Side-chain replacements in an antibody Fv directed at a SnoaL-like domain

An arginine on a loop of the target, a bacterial SnoaL-like domain-containing protein, marked a site that extended across neighbouring strands and helices. The binder was an antibody Fv, numbered sequentially along each chain.

Target sequence: MTERSEASVETLKAITAAFNAHDLDAIMEFFAEDCSLDMPRGPEPWGQRLTGKDAVRAGLATRFAGLPDVHYGEDRHWVSGDLGVSEWLLTGTRADGEKVCVRGCDHWEFRGGEVIRKDSYWKIVEPAT

Starting Fv: VH: QVQLQESGPGLVKPSETLSLTCTVSGFFDSNLGSHWVRQAPGKGLEWLGVILYPDSAGYNTPFTSRLTISVDTSKNQFSLKLSSVTAADTAVYYCARDEAGALDHWGQGTLVTVSS VL: EIVLTQSPDFQSVTPKEKVTITCRASQSVHDYLHWYQQKPDQSPKLLIKHASTLQSGIPSRFSGSGSGTDFTLTINSLEAEDAATYYCQQDYIMPLTFGQGTKLEIK

Computed backbone of the complex, before any changes:
């Protein structure tokens, strides 16, 4: 049995920095080949699940194309063994000019220092009535 | 087996909105990207954009201001709206689905002519 | 945006010959490069994904190779039914882009 490094706050900060750089190659270097990503919205209770490194990369590419200025700010991170949580304020602008500003979080699962699961959640921001 | 079929008007007047729907027969796998690609007569293929789910769409740069792609999984459909069309938008429009970025399922295509 | 440049634009070929079509990317796309065949009045058909993975139902005379910036589609013994236009496409960086196409015509 080989001992492997656990998730760390430094790792989660590095992942957030790669996301804010929109650097798909740097992002995917953190992910295992058999990883998954649960998008915060979708038809299932878990949103939309992308399975495997190539599908996750394509999904993230779509996110950056749809929100070219997306930024994860005010980030805070916690770890416990192979589990991690990142909390942030997401900002961005859609193609039609609509501003996005929403708090959310990611639940991370690691195996041997690699991400095997990213489970993403957004607050639901409802229009003022 | 996934099958795709484009539908919509074949003739659109200049300055109006081109609107097409792609119907996916069989199982609609929400984990796959839904794409629009067009081909002007005698020309090559031009990617327009992709959607995974309503707030997860990406568009080709020339189209960001006038293209909207939407999805309705309850009807197994995704749609394209292209506003302010000109004769340059005359093309065969294809819908396609991907597996990890490769477009492995295509509709048969529908010709849309922009003319007065 | 990544520009894909194919060579040749057009080639008139004899049945049973070996045909090679190239695709050069303006920057590395690693192996995120796919090949399509489009026959006249038909939609494109995926032949090869990720540079070299032959799709189910595609004849074994088709093969792909390369990585990074230089890719090749090979038809090892051309059949008359292979007369078509061939496109490469990358999805390494959005927007997705296609090569300009290579038209093969039978002599």
């Amino acid at each position: 049995m080989t001992e492997r490094s656990e998730a760390s706050v430094e790792t989660l900060k590095a992942i957030t920095a790669a996301f804010n750089a929109h650097d798909l190659d740097a992002i995917m270097e953190f992910f295992a080949e058999d990883c998954s990503l649960d998008m915060p919205r979708g038809p299932e209770p878990w949103g939309q699940r992308l399975t495997g490194k190539d599908a996750v990369r394509a999904g993230l590419a779509t996110r950056f194309a749809g929100l070219p200025d997306v930024h994860y700010g005010e980030d805070r991170h916690w770890v416990s063994g192979d589990l991690g949580v990142s909390e942030w304020l997401l900002t961005g602008t859609r193609a039609d000019g609509e501003k996005v500003c929403v708090r959310g979080c990611d639940h991370w699962e690691f195996r041997g220092g690699e991400v095997i699961r990213k489970d993403s959640y957004w607050k639901i921001v409802e229009p003022a009535t | 087996q996934v099958q795709l079929q484009e539908s919509g008007p074949g003739l659109v007047k200049p300055s109006e909105t081109l609107s097409l729907t792609c119907t996916v027969s069989g199982f609609f796998d929400s984990n796959l990207g839904s794409h629009w690609v067009r081909q002007a007569p005698g020309k090559g293929l031009e990617w327009l954009g992709v959607i995974l789910y309503p707030d997860s769409a990406g568009y080709n740069t020339p189209f960001t201001s006038r293209l909207t792609i939407s999805v309705d999984t309850s009807k197994n459909q995704f749609s394209l709206k292209l506003s302010s069309v000109t004769a340059a938008d005359t093309a065969v429009y294809y819908c396609a689905r991907d597996e990890a970025g490769a477009l492995d399922h295509w509709g048969q295509g529908t010709l849309v002519t922009v003319s007065s | 945006e990544i520009v894909l440049t194919q060579s040749p634009d057009f080639q008139s070929v004899t049945p049973k010959e070996k045909v090679t079509i190239t695709c050069r990317a303006s920057q590395s796309v690693h192996d995120y490069l796919h090949w399509y065949q489009q026959k006249p009045d038909q939609s494109p058909k995926l032949l090869i994904k990720h540079a070299s993975t032959l799709q189910s139902g595609i004849p074994s005379r088709f093969s792909g190779s390369g990585s990074g910036t230089d890719f090749t589609l090979t038809i090892n013994s051309l059949e008359a039914e292979d007369a078509a236009t061939y496109y490469c496409q990358q999805d390494y960086i959005m927007p997705l882009t296609f090569g300009q196409g290579t038209k093969l015509e039978i002599k």

Nothing was measured in the laboratory; all structures and outcomes were computed predictions. Initially, that arginine, target Arg41, lay against heavy Tyr53 and formed a salt bridge with heavy Asp55, while light Tyr92 engaged target Asp25 and Arg57. Each round was built on and compared with the best design so far, termed the reference.

Engineered into the starting Fv, heavy G58N was predicted to loosen binding greatly. Heavy Gly58 had grazed target Thr62, Ala65 and Gly66, and the variant could not be placed reliably on the target. There may have been little room for a side chain so near the helix. Glycine was retained.

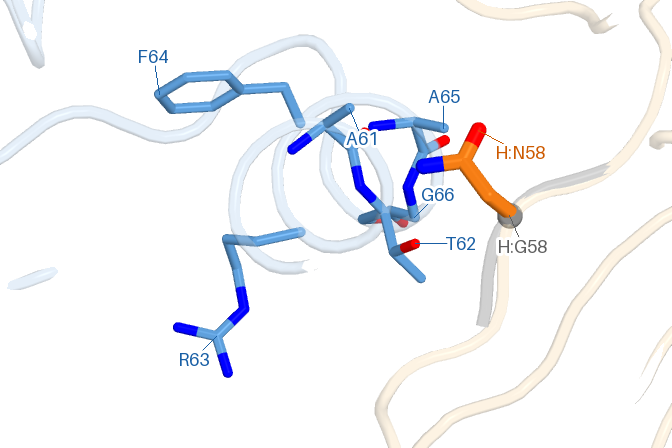
Heavy G58N overlaid on the earlier pose near target Thr62, Ala65 and Gly66, with the old residue gray, the new one orange and the target blue. Here and below, any dashes link polar atoms that lie close in one sampled model; some don't hold up in repeat predictions, and the text doesn't count them.

The heavy P54E variant gained predicted affinity and became the reference. Proline and glutamate alike made only marginal contact with target Arg41, so the contacts did not explain the gain, although an acidic group near the arginine may have been favourable.

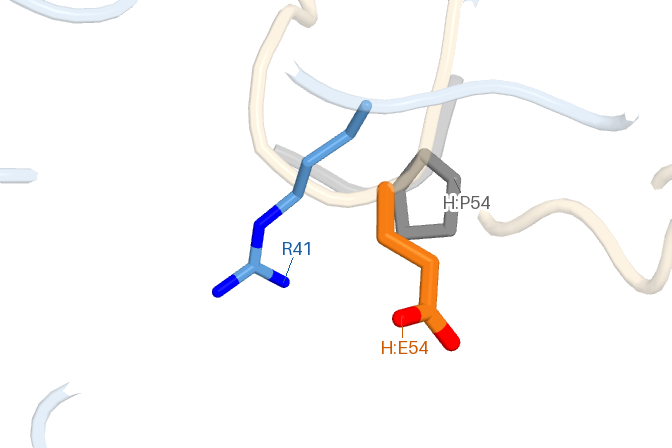
Heavy P54E beside target Arg41.

The computed consequence of heavy L52W was much weaker binding. Heavy Leu52 had rested on target Gly59 and Thr62, whereas the tryptophan variant gave no dependable pose. The fused rings were probably too bulky for this space, and leucine stayed.

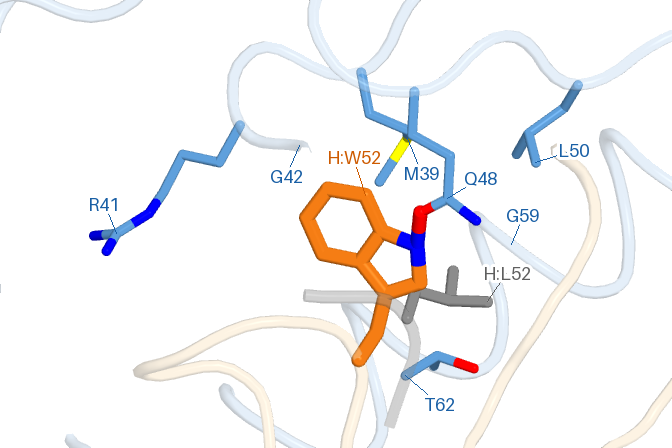
Heavy L52W among target Met39, Gln48, Leu50, Gly59 and Thr62.

Where heavy F28L + heavy G101F was introduced, predicted affinity climbed, and both replacements were carried forward. Heavy position 28 had no persistent target contact before or after. Heavy Gly101 had only brushed target Ala58, whereas the phenylalanine packed against it. Covering this small nonpolar side chain was a plausible source of the gain, but the replacements were not tested separately.

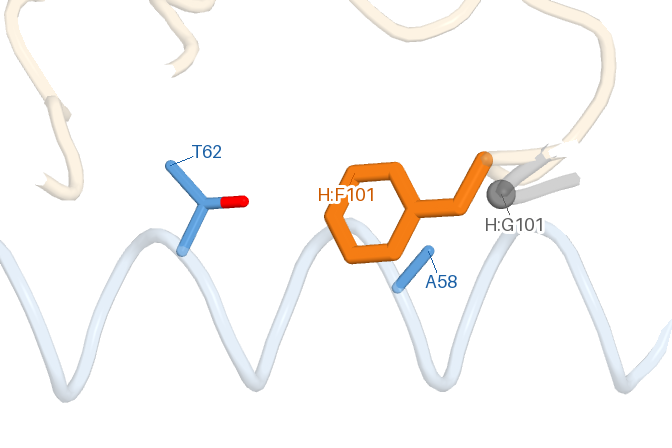
Heavy G101F with target Ala58 and Thr62.

Built into the reference, heavy F101Y loosened modelled binding and was dropped. The ring still lay on target Ala58, and the added hydroxyl formed hydrogen bonds with that residue's backbone and with target Thr62. Elsewhere, heavy Asn31 reached target Leu50 and Thr51, but heavy Leu32 lost its packing on target Leu50 and Ala58. The new bonds apparently did not repay the lost nonpolar contact or the cost of removing water from the hydroxyl.

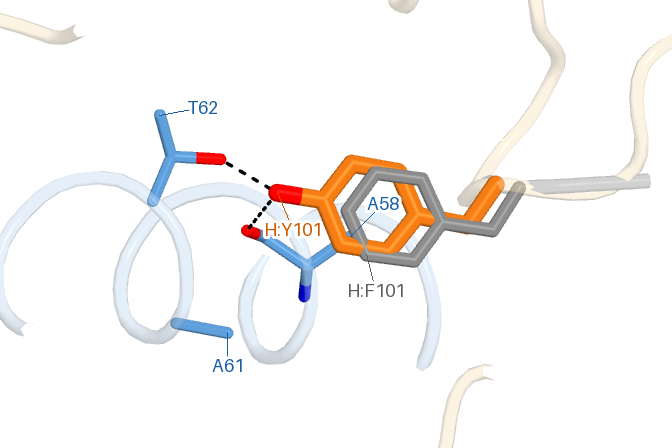
Heavy F101Y with target Ala58, Ala61 and Thr62.

The heavy L52V variant lost predicted affinity, leaving the reference unchanged. Valine kept the contact with target Thr62 but no longer packed on Gly59, suggesting that the shorter branched chain underfilled the space. A new hydrogen bond from heavy Ser56 to target Arg63 did not compensate.

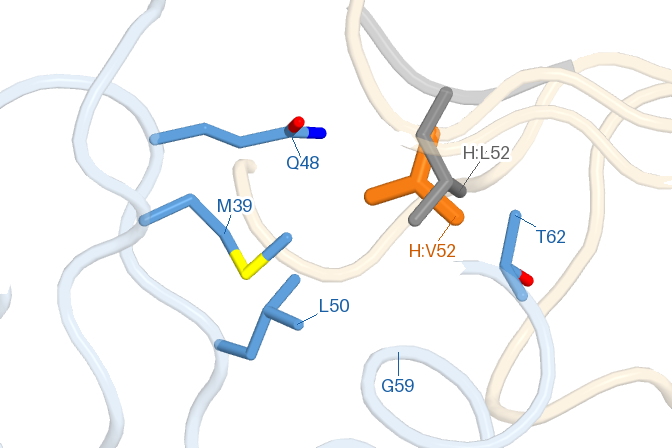
Heavy L52V near target Leu50, Gly59 and Thr62.

The expected consequence of heavy G58H + light Y92N was severely weakened binding, and neither replacement was kept. No reliable pose emerged. In the reference, heavy Gly58 had skirted target Thr62 and Ala65, while light Tyr92 had packed on target Asp25 and Arg57, hydrogen bonding to the former and, through its own backbone, to the latter. Crowding at heavy 58 would agree with the G58N result, but loss of the tyrosine could also have contributed.

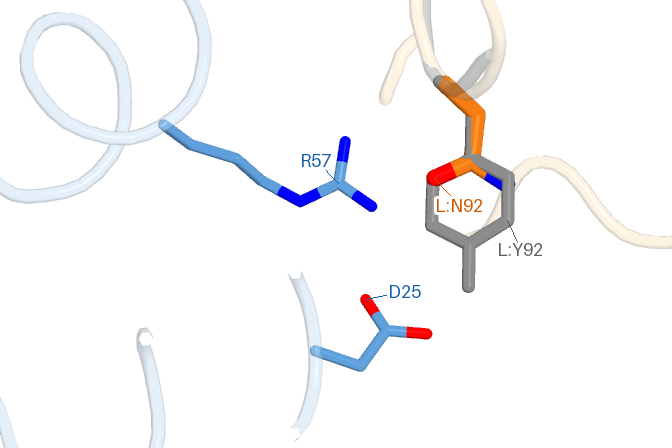
Light Y92N overlaid on the earlier pose beside target Asp25 and Arg57.

With heavy S56N + light H30K in place, computed affinity rose, and the pair entered the reference. Heavy Ser56 had scarcely reached target Thr62 and Arg63; asparagine packed on both and hydrogen bonded to the arginine's backbone. Light His30 had lacked a stable partner, whereas lysine formed a salt bridge with target Asp25. Heavy Leu52 also gained contact with target Leu50, while heavy Leu32 left target Leu50 and Ala58. Either new polar interaction, or both, may have supplied the benefit.

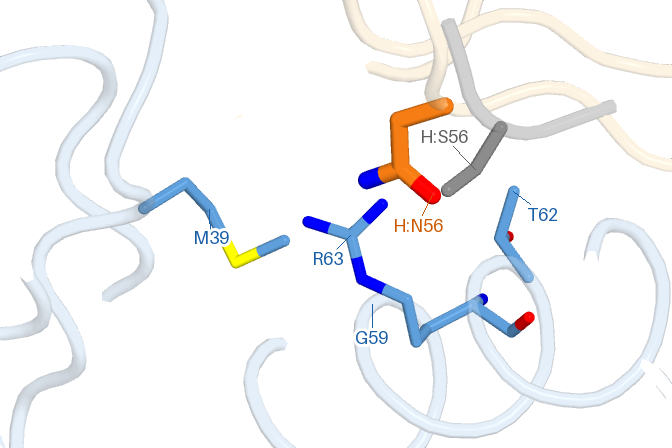
Heavy S56N near target Thr62 and Arg63.

Introduced into this reference, heavy A100V roughly preserved predicted binding and was not adopted. Alanine had contacted target Asp54, and valine extended to Ala55 as well. Heavy Leu32 regained target Leu50 and Ala58, and light Tyr32 exchanged packing on target Arg57 for a hydrogen bond to Asp54. However, heavy Asp55 lost a salt bridge with target Arg94, and light Tyr92 ceased packing on target Asp25. Gains and losses appeared to cancel.

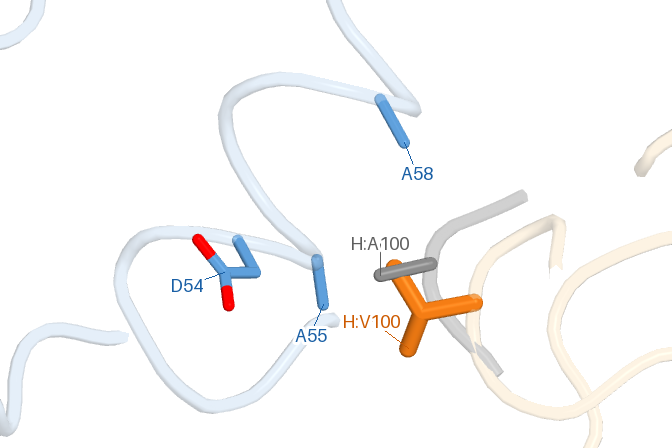
Heavy A100V with target Asp54, Ala55 and Ala58.

The heavy L52Y + heavy F101M variant kept about the same modelled affinity, and the reference stood. Tyrosine retained the leucine's contacts with target Gln48, Leu50 and Thr62 and added Gly59. Methionine held target Ala58 but not Ala61, which the phenylalanine had by then reached. Heavy Val50 and light Met94 both gained contact with target Thr62. The replacements may each have been neutral or may have offset one another.

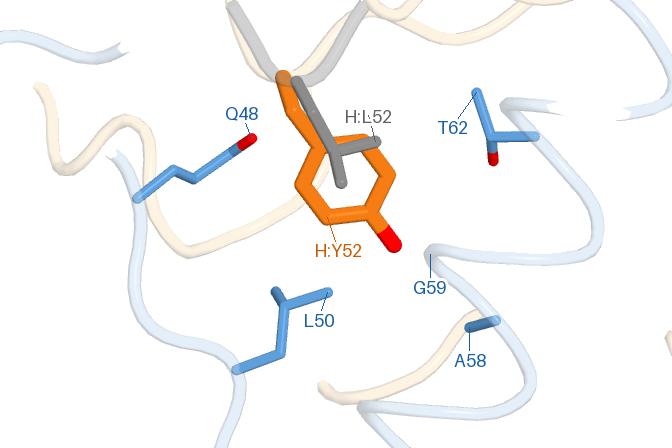
Heavy L52Y among target Gln48, Leu50, Gly59 and Thr62.

The predicted consequence of heavy G33F was strengthened binding, and this variant became the reference. Glycine had made no lasting contact, whereas phenylalanine lay across target Leu50, Ala55, Ala58 and Gly59. The ring probably filled a vacant nonpolar space between strand and helix. Heavy Leu32 returned to target Leu50, heavy Leu52 exchanged target Thr62 for Met39, and light Met94 lost touch with target Ala65.

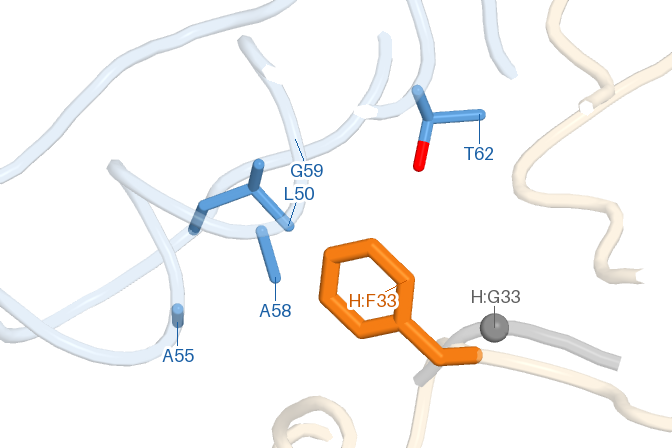
Heavy G33F with target Leu50, Ala55, Ala58 and Gly59.

Where heavy L32Q + light M94A was made, expected affinity slipped, and the pair was set aside. Glutamine gave up the leucine's packing on target Leu50 and merely grazed Gln48, while alanine lost the methionine's hold on target Ala61 and Thr62. Hydrogen bonds appeared from heavy Asn31 to the target Thr51 backbone and from light Tyr32 to target Arg57, but heavy Asn56 lost its bond to the target Arg63 backbone. Reduced nonpolar packing at either replaced position could have accounted for the decline.

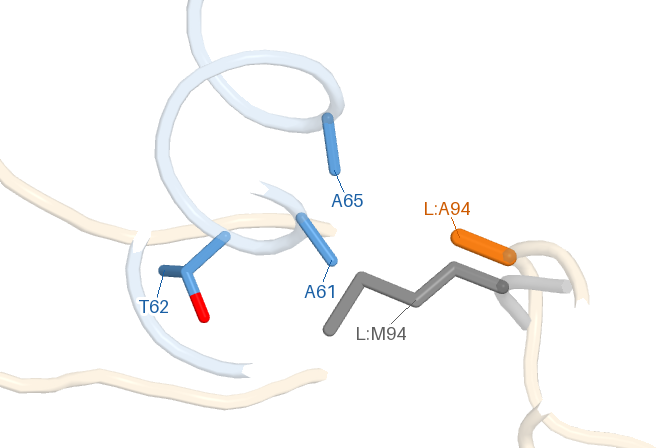
Light M94A near target Ala61, Thr62 and Ala65.

Engineered into the reference, heavy L52F + light Y92H loosened computed binding and was not retained. Phenylalanine added target Gly59 and Thr62 to the leucine's contacts with Met39, Gln48 and Leu50, but lost the backbone hydrogen bond to Gln48. Histidine kept the tyrosine's hydrogen bonds to target Asp25 and Arg57 without its packing. Heavy Leu32 and Thr73 parted from target Leu50 and Pro43, respectively, and hydrogen bonding around target Arg57 and Arg63 shifted. Lost packing may have outweighed the additions, though neither replacement could be blamed alone.

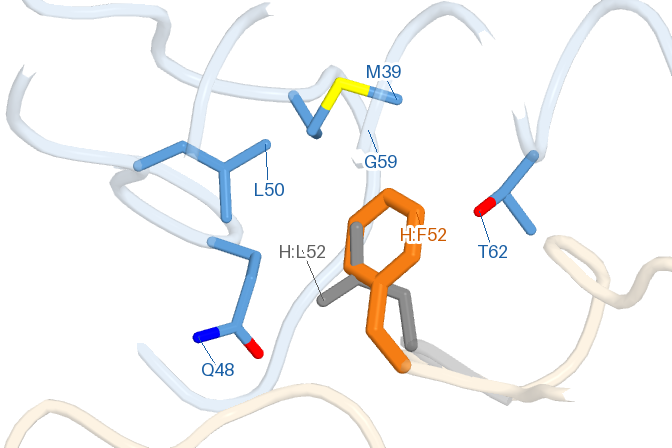
Heavy L52F among target Met39, Gln48, Leu50, Gly59 and Thr62.

The heavy L52N variant lost affinity in the prediction, so leucine remained. Asparagine kept the backbone hydrogen bond to target Gln48 and also bonded to it through its side chain, but packing on target Met39, Gln48 and Leu50 disappeared. Contacts gained elsewhere with target Arg41, Arg63 and Ala65 did not make up the difference. A small amide seemed poorly matched to this largely nonpolar patch.

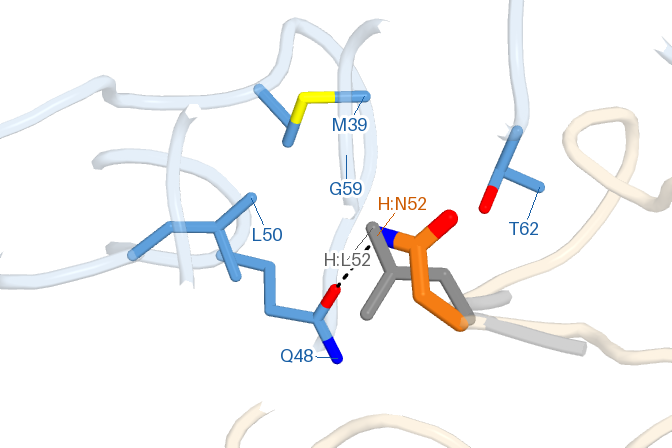
Heavy L52N near target Met39, Gln48 and Leu50.

The best design overall was the reference established by heavy G33F, with predicted binding far better than that of the starting Fv. It carried heavy F28L + G33F + P54E + S56N + G101F and light H30K, and its interface was modelled with confidence.

Final Fv: VH: QVQLQESGPGLVKPSETLSLTCTVSGFLDSNLFSHWVRQAPGKGLEWLGVILYEDNAGYNTPFTSRLTISVDTSKNQFSLKLSSVTAADTAVYYCARDEAFALDHWGQGTLVTVSS VL: EIVLTQSPDFQSVTPKEKVTITCRASQSVKDYLHWYQQKPDQSPKLLIKHASTLQSGIPSRFSGSGSGTDFTLTINSLEAEDAATYYCQQDYIMPLTFGQGTKLEIK

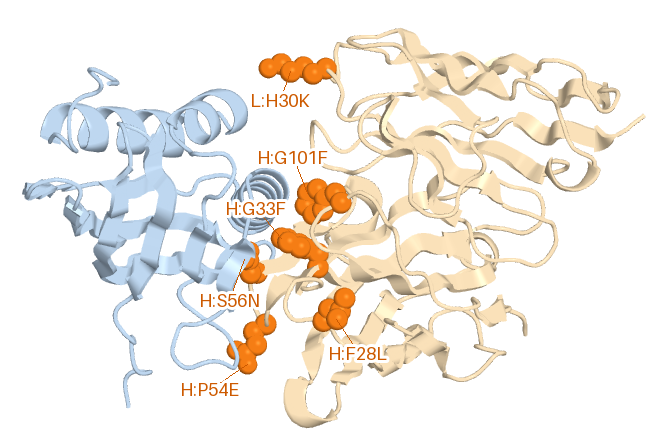
The final complex, with the target pale blue, the binder pale orange and side chains differing from the start as orange spheres.

Taken together, the predictions favoured a nonpolar centre: phenylalanine at heavy 33 over target Leu50 and the adjacent helix, phenylalanine at heavy 101 on target Ala58 and Ala61, and leucine at heavy 52 against target Met39, Gln48 and Leu50. Heavy Leu32 and light Met94 extended this packing, while heavy Tyr53 covered the target loop from Arg41 to Pro43 and light Tyr92 held target Asp25 and Arg57. Around this centre, the favoured design paired heavy Glu54 with target Arg41, heavy Asp55 with target Arg94, light Lys30 with target Asp25, and heavy Asn56 with the target Arg63 backbone, although several of these residues were tested only in pairs or never varied.

The predictions disfavoured replacing heavy Gly58, adding a hydroxyl to heavy Phe101, and placing valine, asparagine or tryptophan at heavy 52, where single aromatic rings gave ambiguous results in paired replacements. Pairs that removed packing by heavy Leu32, light Tyr92 or light Met94 also fared worse. Additional hydrogen bonds were generally a poor exchange for nonpolar contact at the centre of the site.